# Reading a minibinder interface on a gas vesicle protein

The target is a gas vesicle protein from Enterobacterales: MSDELEINEVLAFKVKDEDLTFLNTMVNRFDFSLGITLIVKGSVISGQLIAGKKYYELTAEKLKAVGSAGEALSQYFEQKGTTGYTSTDPDFAYPNNFLHLKNVFIRQDNGQMGALNNALLRVKIEEIDGHILGSASN

The starting minibinder is: SPTQIFDFSTPEALEKTIEEFFKKNYNELSASGDKKGDADLGKRLKALVAFLYGALAEFKASQ

Predicted starting complex, target first:
Amino acid sequence: MSDELEINEVLAFKVKDEDLTFLNTMVNRFDFSLGITLIVKGSVISGQLIAGKKYYELTAEKLKAVGSAGEALSQYFEQKGTTGYTSTDPDFAYPNNFLHLKNVFIRQDNGQMGALNNALLRVKIEEIDGHILGSASN
Amino acid sequence: SPTQIFDFSTPEALEKTIEEFFKKNYNELSASGDKKGDADLGKRLKALVAFLYGALAEFKASQ
């Protein structure tokens, strides 16, 4: 057995869900929103999957609303969204290690989902234990 | 134009939003003409729509 096969076996130990990497690429390309529920380290997290560029735009919007210090910080997030998710490079590929969610709900002690009031969240794909398409808001 | 939201409240709502999404993006691709990369983008769009119809089928089965 070649060393190349052994290295691939070790690297495959931390495998990202192929359906999530596909969805993430598609949401970044087509800028749509999709309800999704995630199981992450025993927690249940639900929200709307969004493009990374949209996440940074929304973060910048929230920061601008806070005042002049927020306006300065918002420029960083706007730039991050633009440089991270658009390019003239013909070999450009979207970043694909994080999902970005808006309108996040997290499981409460009574088993009901609780809103975090317009929360935005980044989640590492490789740390997601499972997923269900659709938001827990129903 | 507003971001498309796929509506999981009922199977019918989900199907309607998939159809709206496909029509919108297919019309935009057609309007752009024969630019390089349009064929690849069309394949990716069809793959996404096929994936979403698979999700719709599972949603219907869970009712």
């Amino acid at each position: 057995m070649s060393d190349e096969l052994e290295i691939n076996e070790v690297l495959a130990f931390k495998v990202k869900d192929e359906d999530l990497t596909f969805l993430n690429t598609m949401v970044n390309r087509f800028d749509f929103s999709l309800g999704i529920t995630l199981i992450v380290k025993g927690s249940v997290i639900s929200g709307q999957l969004i493009a990374g560029k949209k996440y940074y735009e929304l973060t910048a919007e929230k920061l601008k609303a806070v005042g002049s210090a927020g306006e300065a910080l918002s420029q960083y997030f706007e730039q991050k969204g633009t440089t991270g998710y658009t390019s003239t490079d013909p070999d450009f590929a979207y970043p694909n290690n994080f999902l970005h969610l808006k309108n996040v709900f997290i499981r409460q002690d009574n088993g009901q989902m609780g809103a975090l009031n317009n929360a935005l969240l980044r989640v590492k794909i490789e740390e997601i234990d499972g997923h269900i398409l659709g938001s827990a808001s129903n | 134009s507003p971001t498309q939201i796929f509506d999981f409240s009922t199977p019918e709502a989900l199907e309607k939003t998939i159809e709206e999404f496909f029509k919108k993006n297919y019309n935009e691709l057609s309007a752009s003409g024969d630019k390089k990369g349009d064929a690849d983008l069309g394949k990716r769009l069809k793959a996404l729509v096929a994936f979403l119809y698979g999700a719709l089928a599972e949603f219907k089965a869970s009712q």

Every structure and binding outcome here is a prediction, with no laboratory measurement behind it.

## The second helix and the N-terminal loop

The first candidate, Phe51His, scores below the starting design. Phe51, on the binder's second helix, nestles against the target's Asp19, Phe22, Leu23 and Leu133. With histidine there, no reliable binding pose emerges. A smaller, more polar ring is probably a poor match for this largely hydrophobic patch.

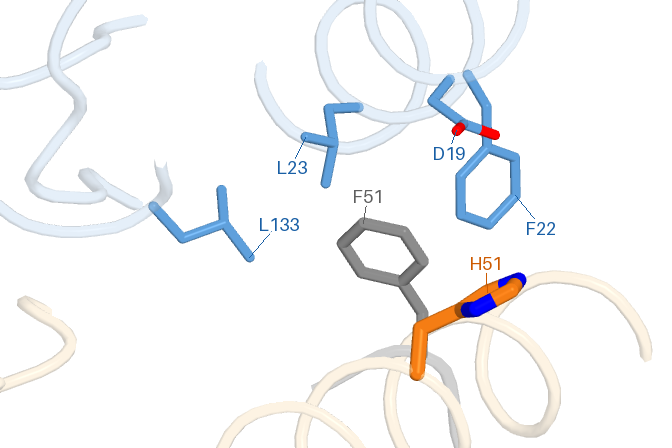
Phe51His beside target Asp19, Phe22, Leu23 and Leu133, with the old side chain in gray, the new one in orange and target residues in blue. The close-ups each come from a single predicted structure, whose polar contacts are dashed; the description keeps to bonds found in a majority of the models.

Thr3Trp, in the binder's N-terminal loop, is predicted to destabilize the complex. Threonine hydrogen-bonds to target Asp31 and rests against target Phe32 and Ser33. The tryptophan variant's placement is uncertain, but trading a small hydroxyl-bearing side chain for a bulky indole plausibly costs that bond.

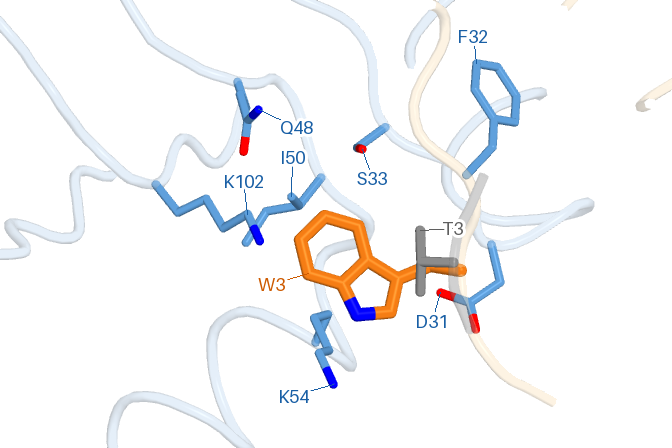
Thr3Trp with nearby target residues, including Asp31, Phe32 and Ser33.

With Phe6Tyr, the binder scores far below the start. Phe6 lies against target Phe32 and Leu34, while its backbone hydrogen-bonds to that of target Ser33. Tyrosine adds only a hydroxyl, which may be costly to bury among these nonpolar strand residues, though there is no dependable pose to confirm it.

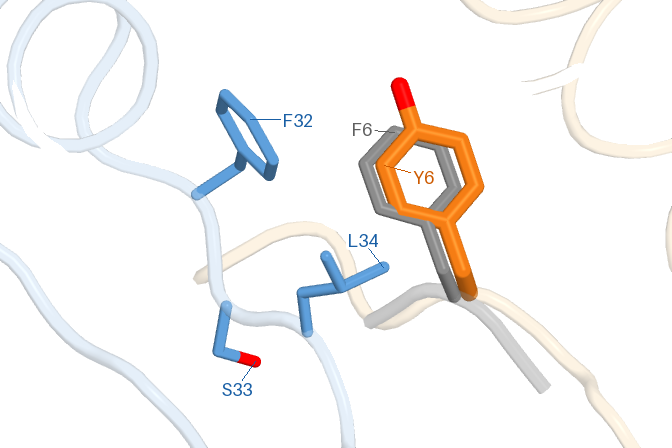
Phe6Tyr next to target Phe32, Ser33 and Leu34.

The double swap Gln4Asn/Arg44Leu scores below the start. The binder's Gln4 pairs backbone to backbone with target Ser33, and Arg44, on the second helix, leans on target Met26. Both side chains get shorter, and position 44 loses its charge. The resulting arrangement is unclear, and either swap could be responsible.

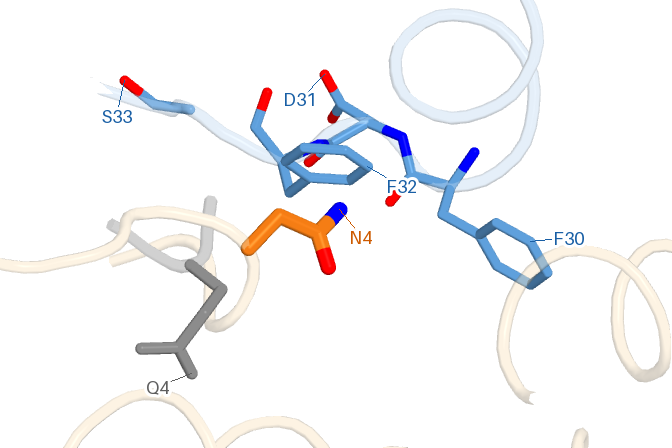
Gln4Asn, overlaid on the earlier design's pose, near target Phe30, Asp31, Phe32 and Ser33.

Phe8Leu/Ser9Lys is predicted to destabilize the complex severely. In the binder's loop, Phe8 covers target Leu34, Leu133 and Gly134, whereas Ser9 only grazes target Asn138. Losing the broad aromatic face seems the likelier cause, but the variant cannot be placed reliably, and the new charge could also contribute.

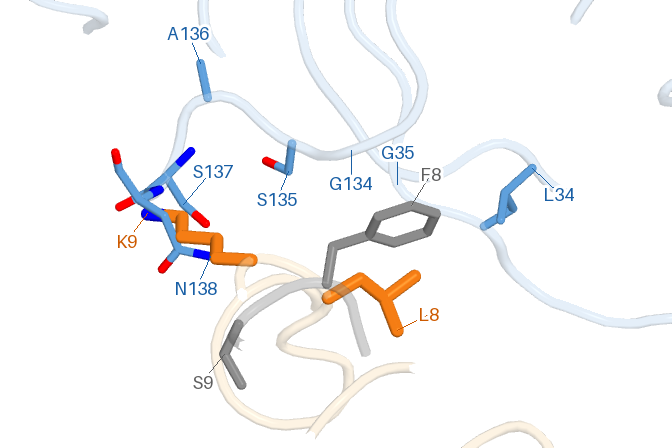
Phe8Leu/Ser9Lys, overlaid on the earlier design's pose, with target residues including Leu34, Gly134 and Asn138.

On the second helix, Leu52Lys scores far below the start. Leu52 hardly reaches target Leu34, and the variant has no trustworthy pose, so direct contacts explain little. One possibility is that leucine supports the binder's own hydrophobic packing, which a charged side chain would disturb.

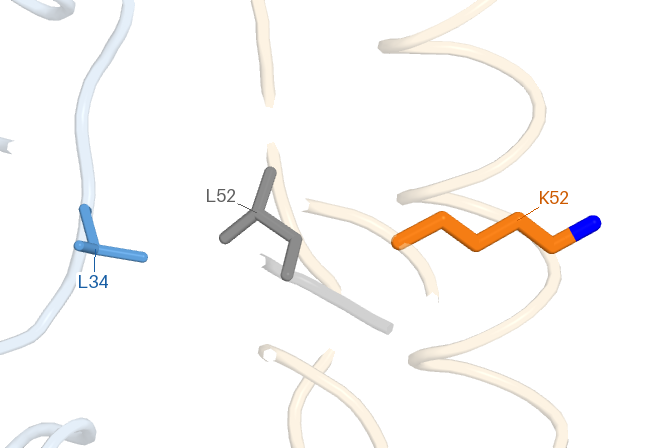
Leu52Lys, overlaid on the earlier design's pose, near target Leu34.

Gln4Leu/Leu41Gln brings a large predicted destabilization. The binder's Gln4 meets target Ser33 through its backbone, which leucine could in principle also do. Its Leu41 sits against target Arg29 and Phe30, where a polar amide may pack less well. With no settled pose and both swaps made together, the cause stays open, and the starting design remains the current lead.

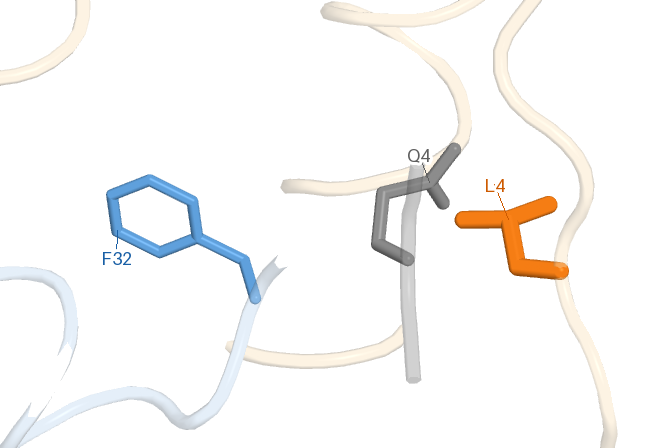
Gln4Leu, overlaid on the earlier design's pose, beside target Phe32.

## The middle of the second helix

Asp40Lys is predicted to stabilize the complex and becomes the current lead. The binder's Asp40 has no lasting contact with the target, but lysine reaches a target loop, lying against Pro90 and forming a salt bridge with Asp91. Binder Arg44 also gains a hydrogen bond to the backbone of that proline. A long, positive side chain appears to suit this acidic spot better than a short, negative one.

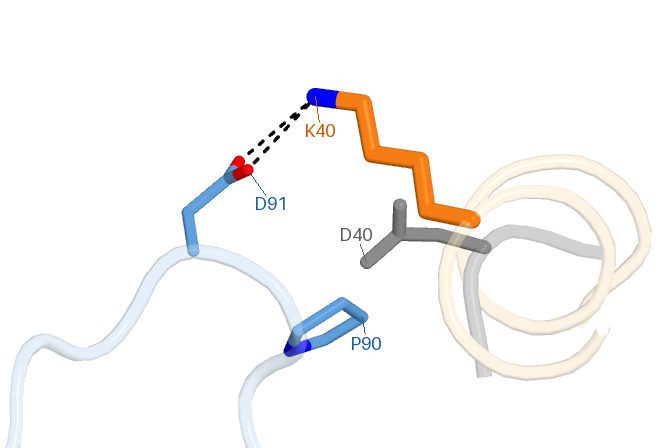
Asp40Lys with target Pro90 and Asp91.

Built on the Lys40 design, Leu45Gly/Phe51Tyr scores far below it and yields no convincing pose. Glycine removes the side chain that meets target Phe30, and it also tends to loosen helices. Tyrosine brings a hydroxyl to the ring facing target Phe22, Leu23 and Leu133. Either change could hurt, and this candidate cannot separate them.

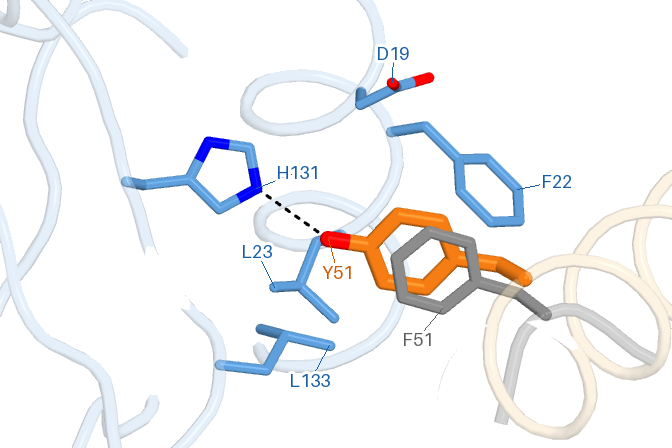
Phe51Tyr among target Asp19, Phe22, Leu23, His131 and Leu133.

Leu48Val scores below the current lead. The binder's Leu48 spans target Phe22, Met26 and Phe32. Valine keeps the latter two and touches target Phe30 in place of Phe22. Its shorter, beta-branched side chain may fill this hydrophobic space less snugly, and it is generally less comfortable in a helix.

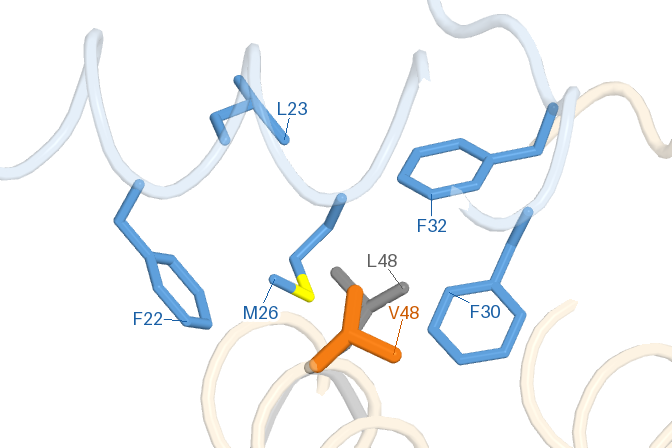
Leu48Val with target Phe22, Leu23, Met26, Phe30 and Phe32.

At the same position, Leu48Ala is predicted to destabilize the complex. Alanine reaches only target Met26. Binder Lys40 and Arg44 both make new contacts with target Asp91, the latter a salt bridge, but these apparently do not compensate. Since alanine favors helices, lost hydrophobic packing is the more natural explanation.

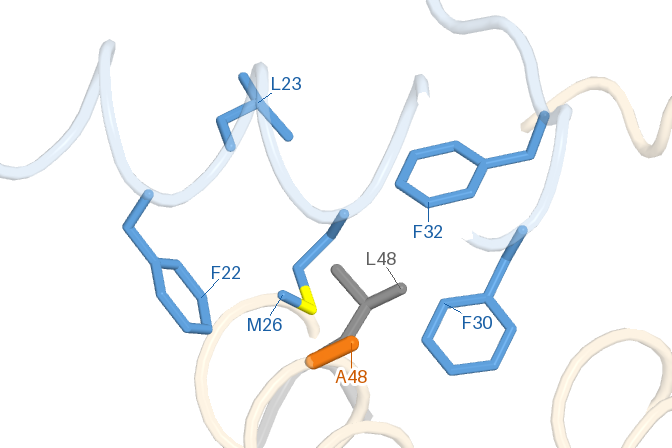
Leu48Ala with target Phe22, Leu23, Met26, Phe30 and Phe32.

Arg44Gln scores far above the current lead and is carried forward with Lys40. Glutamine preserves arginine's contact with target Met26 and its hydrogen bond to the backbone of target Pro90. It also settles against target Phe30 and hydrogen-bonds to target Arg29. A neutral amide can both donate and accept hydrogen bonds, so it likely makes a partner of a target arginine that the old positive charge would tend to repel.

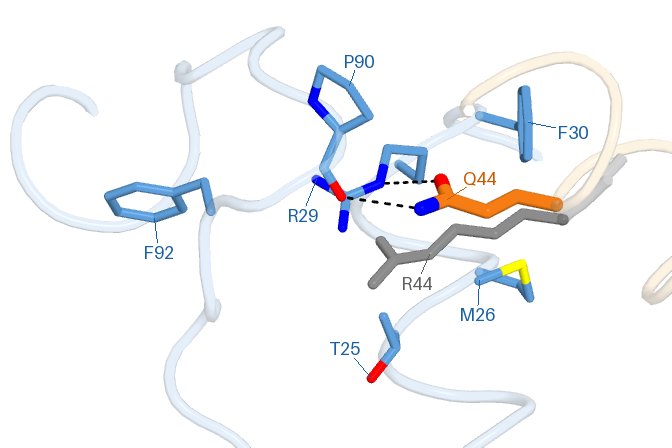
Arg44Gln among target residues including Met26, Arg29, Phe30 and Pro90.

## The two helices around target Phe30

Asn25Val, on the binder's first helix, is predicted to destabilize the complex strongly. In the current lead, Asn25 only brushes target Phe30. Valine makes firmer contact with that ring, but binder Leu45 loses its own. The new side chain may be disrupting existing packing, a reminder to check the neighbors whenever a contact appears.

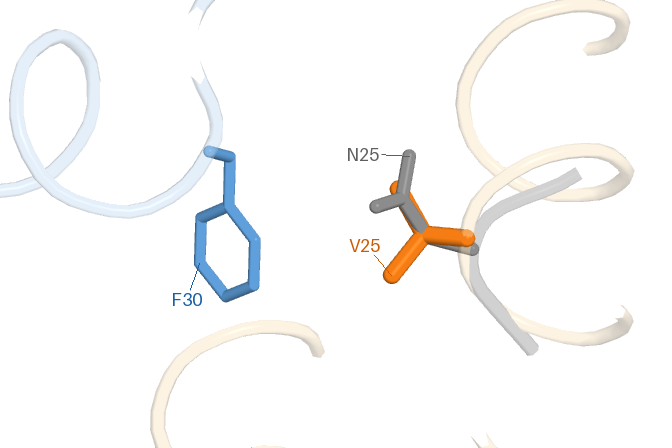
Asn25Val beside target Phe30.

The Leu48Tyr candidate scores far below the current lead. Leucine fits among target Phe22, Met26 and Phe32, while the tyrosine variant finds no well-defined pose. Its large, polar-tipped ring may simply not fit. Together with valine and alanine, this suggests a site that prefers leucine's size and shape.

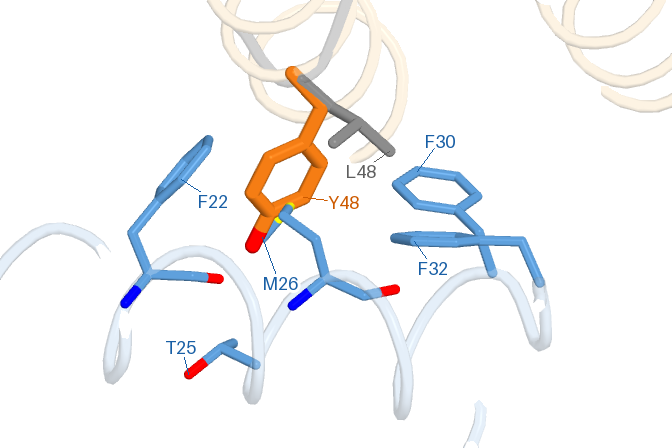
Leu48Tyr, overlaid on the earlier design's pose, with target residues including Phe22, Met26, Phe30 and Phe32.

Leu45Tyr is predicted to destabilize the complex. Tyrosine still meets target Phe30, and binder Leu41 and Leu48 now touch that ring too. However, binder Phe21 parts from target Phe32, binder Leu48 from target Phe22, and binder Phe51 from target Asp19. The extra bulk seems to shift packing across the interface.

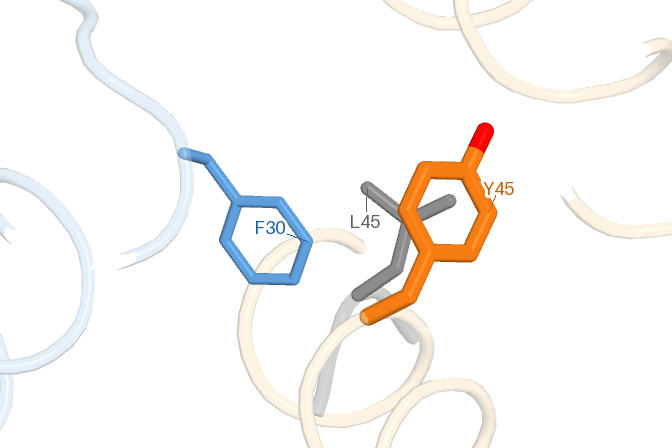
Leu45Tyr beside target Phe30.

Asp38Ser, early in the second helix, scores above the current lead and joins Lys40 and Gln44. Neither side chain has a persistent target contact, and binder Phe8 even loses touch with target Leu34, so the contacts do not explain the gain. Removing a negative charge may help indirectly.

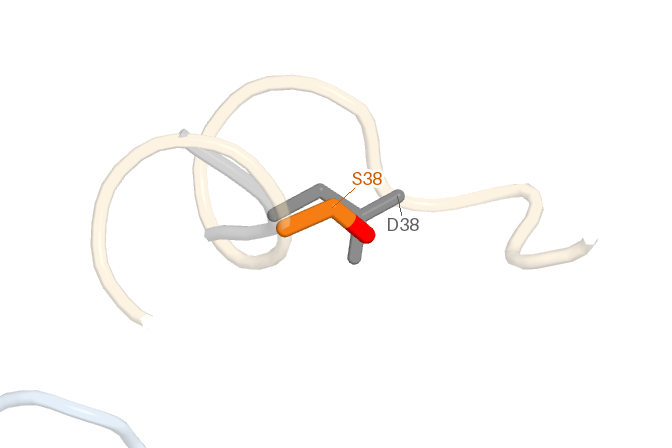
Asp38Ser, with no target residue close enough to be drawn.

## The loop along the target's strand

Thr3Tyr scores below the current lead. Tyrosine spreads over target Asp31, Phe32, Ser33 and Lys54, and binder Phe8 regains target Leu34, but threonine's hydrogen bond to target Asp31 is gone. As with tryptophan, the result suggests that a small, well-placed polar group is worth more here than a large ring.

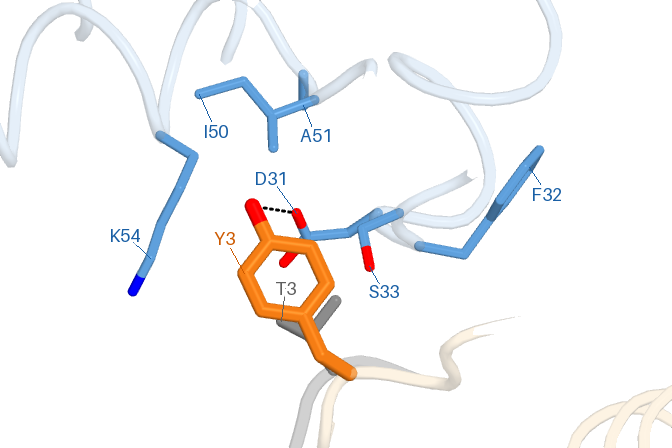
Thr3Tyr with target residues including Asp31, Phe32, Ser33 and Lys54.

The binder swaps Phe6Ile/Phe22Tyr are predicted to stabilize the complex, and both are kept. Ile6 retains the backbone bond to target Ser33 and the contact with target Phe32. It gives up target Leu34, which binder Phe8 picks up, while binder Thr3 adds packing against target Asp31. The binder's position 22, on the first helix, has no consistent target contact before or after. A compact, nonpolar isoleucine may let the loop seat better, or Tyr22 may help the fold, so neither gets sole credit.

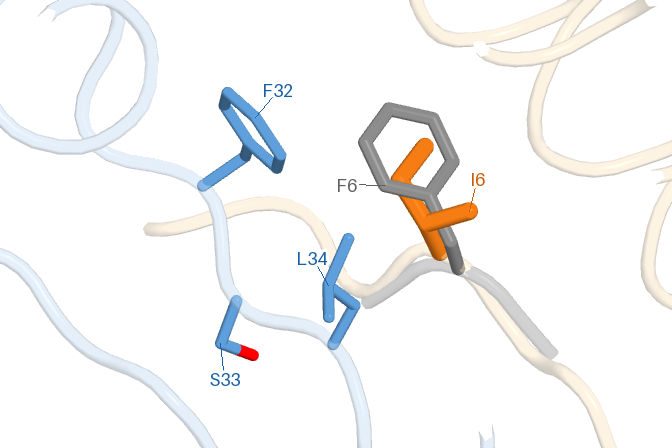
Phe6Ile next to target Phe32, Ser33 and Leu34.

Ile5Val scores about level with the current lead, which keeps Ile5. Both side chains merely skim target Ser33, so removing one carbon probably matters little. Binder Thr3 loses its packing against target Asp31 at no evident cost.

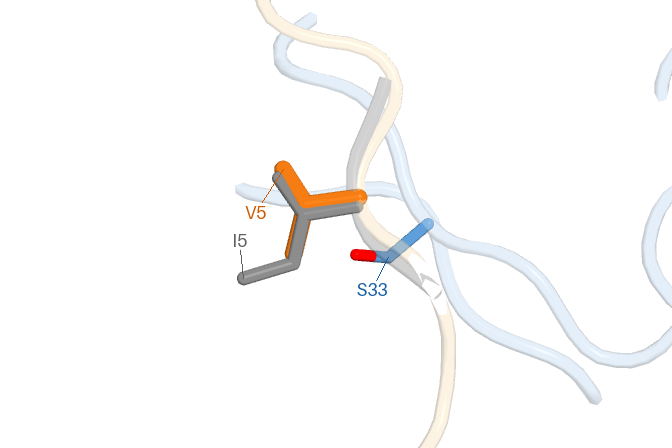
Ile5Val near target Ser33.

## The whole interface

The best design carries Phe6Ile/Phe22Tyr/Asp38Ser/Asp40Lys/Arg44Gln. It scores far above the start, and its interface is predicted with confidence.

Its sequence is: SPTQIIDFSTPEALEKTIEEFYKKNYNELSASGDKKGSAKLGKQLKALVAFLYGALAEFKASQ

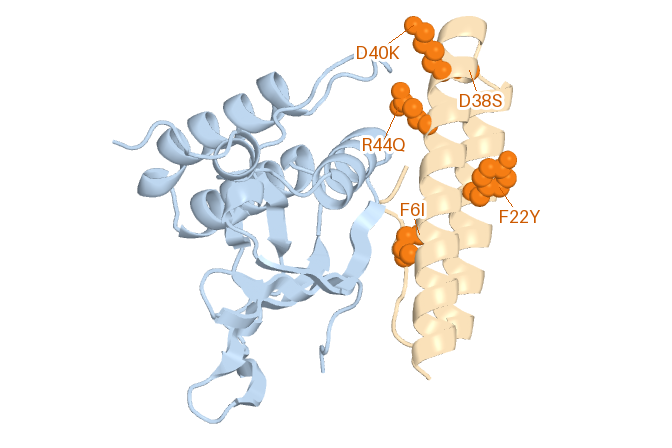
The final complex, with the target in pale blue, the binder in pale orange and side chains that differ from the start as orange spheres.

Along the target's strand, the predictions favor a binder loop that pairs with target Ser33 through the backbones of positions 4 and 6. Position 3 prefers threonine, hydrogen-bonded to target Asp31, over a large aromatic. Position 6 suits a nonpolar side chain against target Phe32, and binder Phe8 covers target Leu34, Leu133 and Gly134.

At the center, they favor well-fitted hydrophobic side chains. Binder Phe21 and Leu45 meet target Phe30, binder Leu48 sits among target Met26, Phe30 and Phe32, and binder Phe51 lies against target Phe22 and Leu133. At the rim, they favor complementary polar groups: lysine at 40 for target Asp91 and, above all, glutamine at 44 to link target Arg29 with the backbone of target Pro90.

The predictions argue against shrinking or enlarging the binder's Leu48, adding bulk at 45, putting valine at 25, placing a more polar ring at 6 or 51, and introducing lysine at 52. On this target, a new contact looks most useful when it leaves the existing hydrophobic packing and hydrogen bonds in place.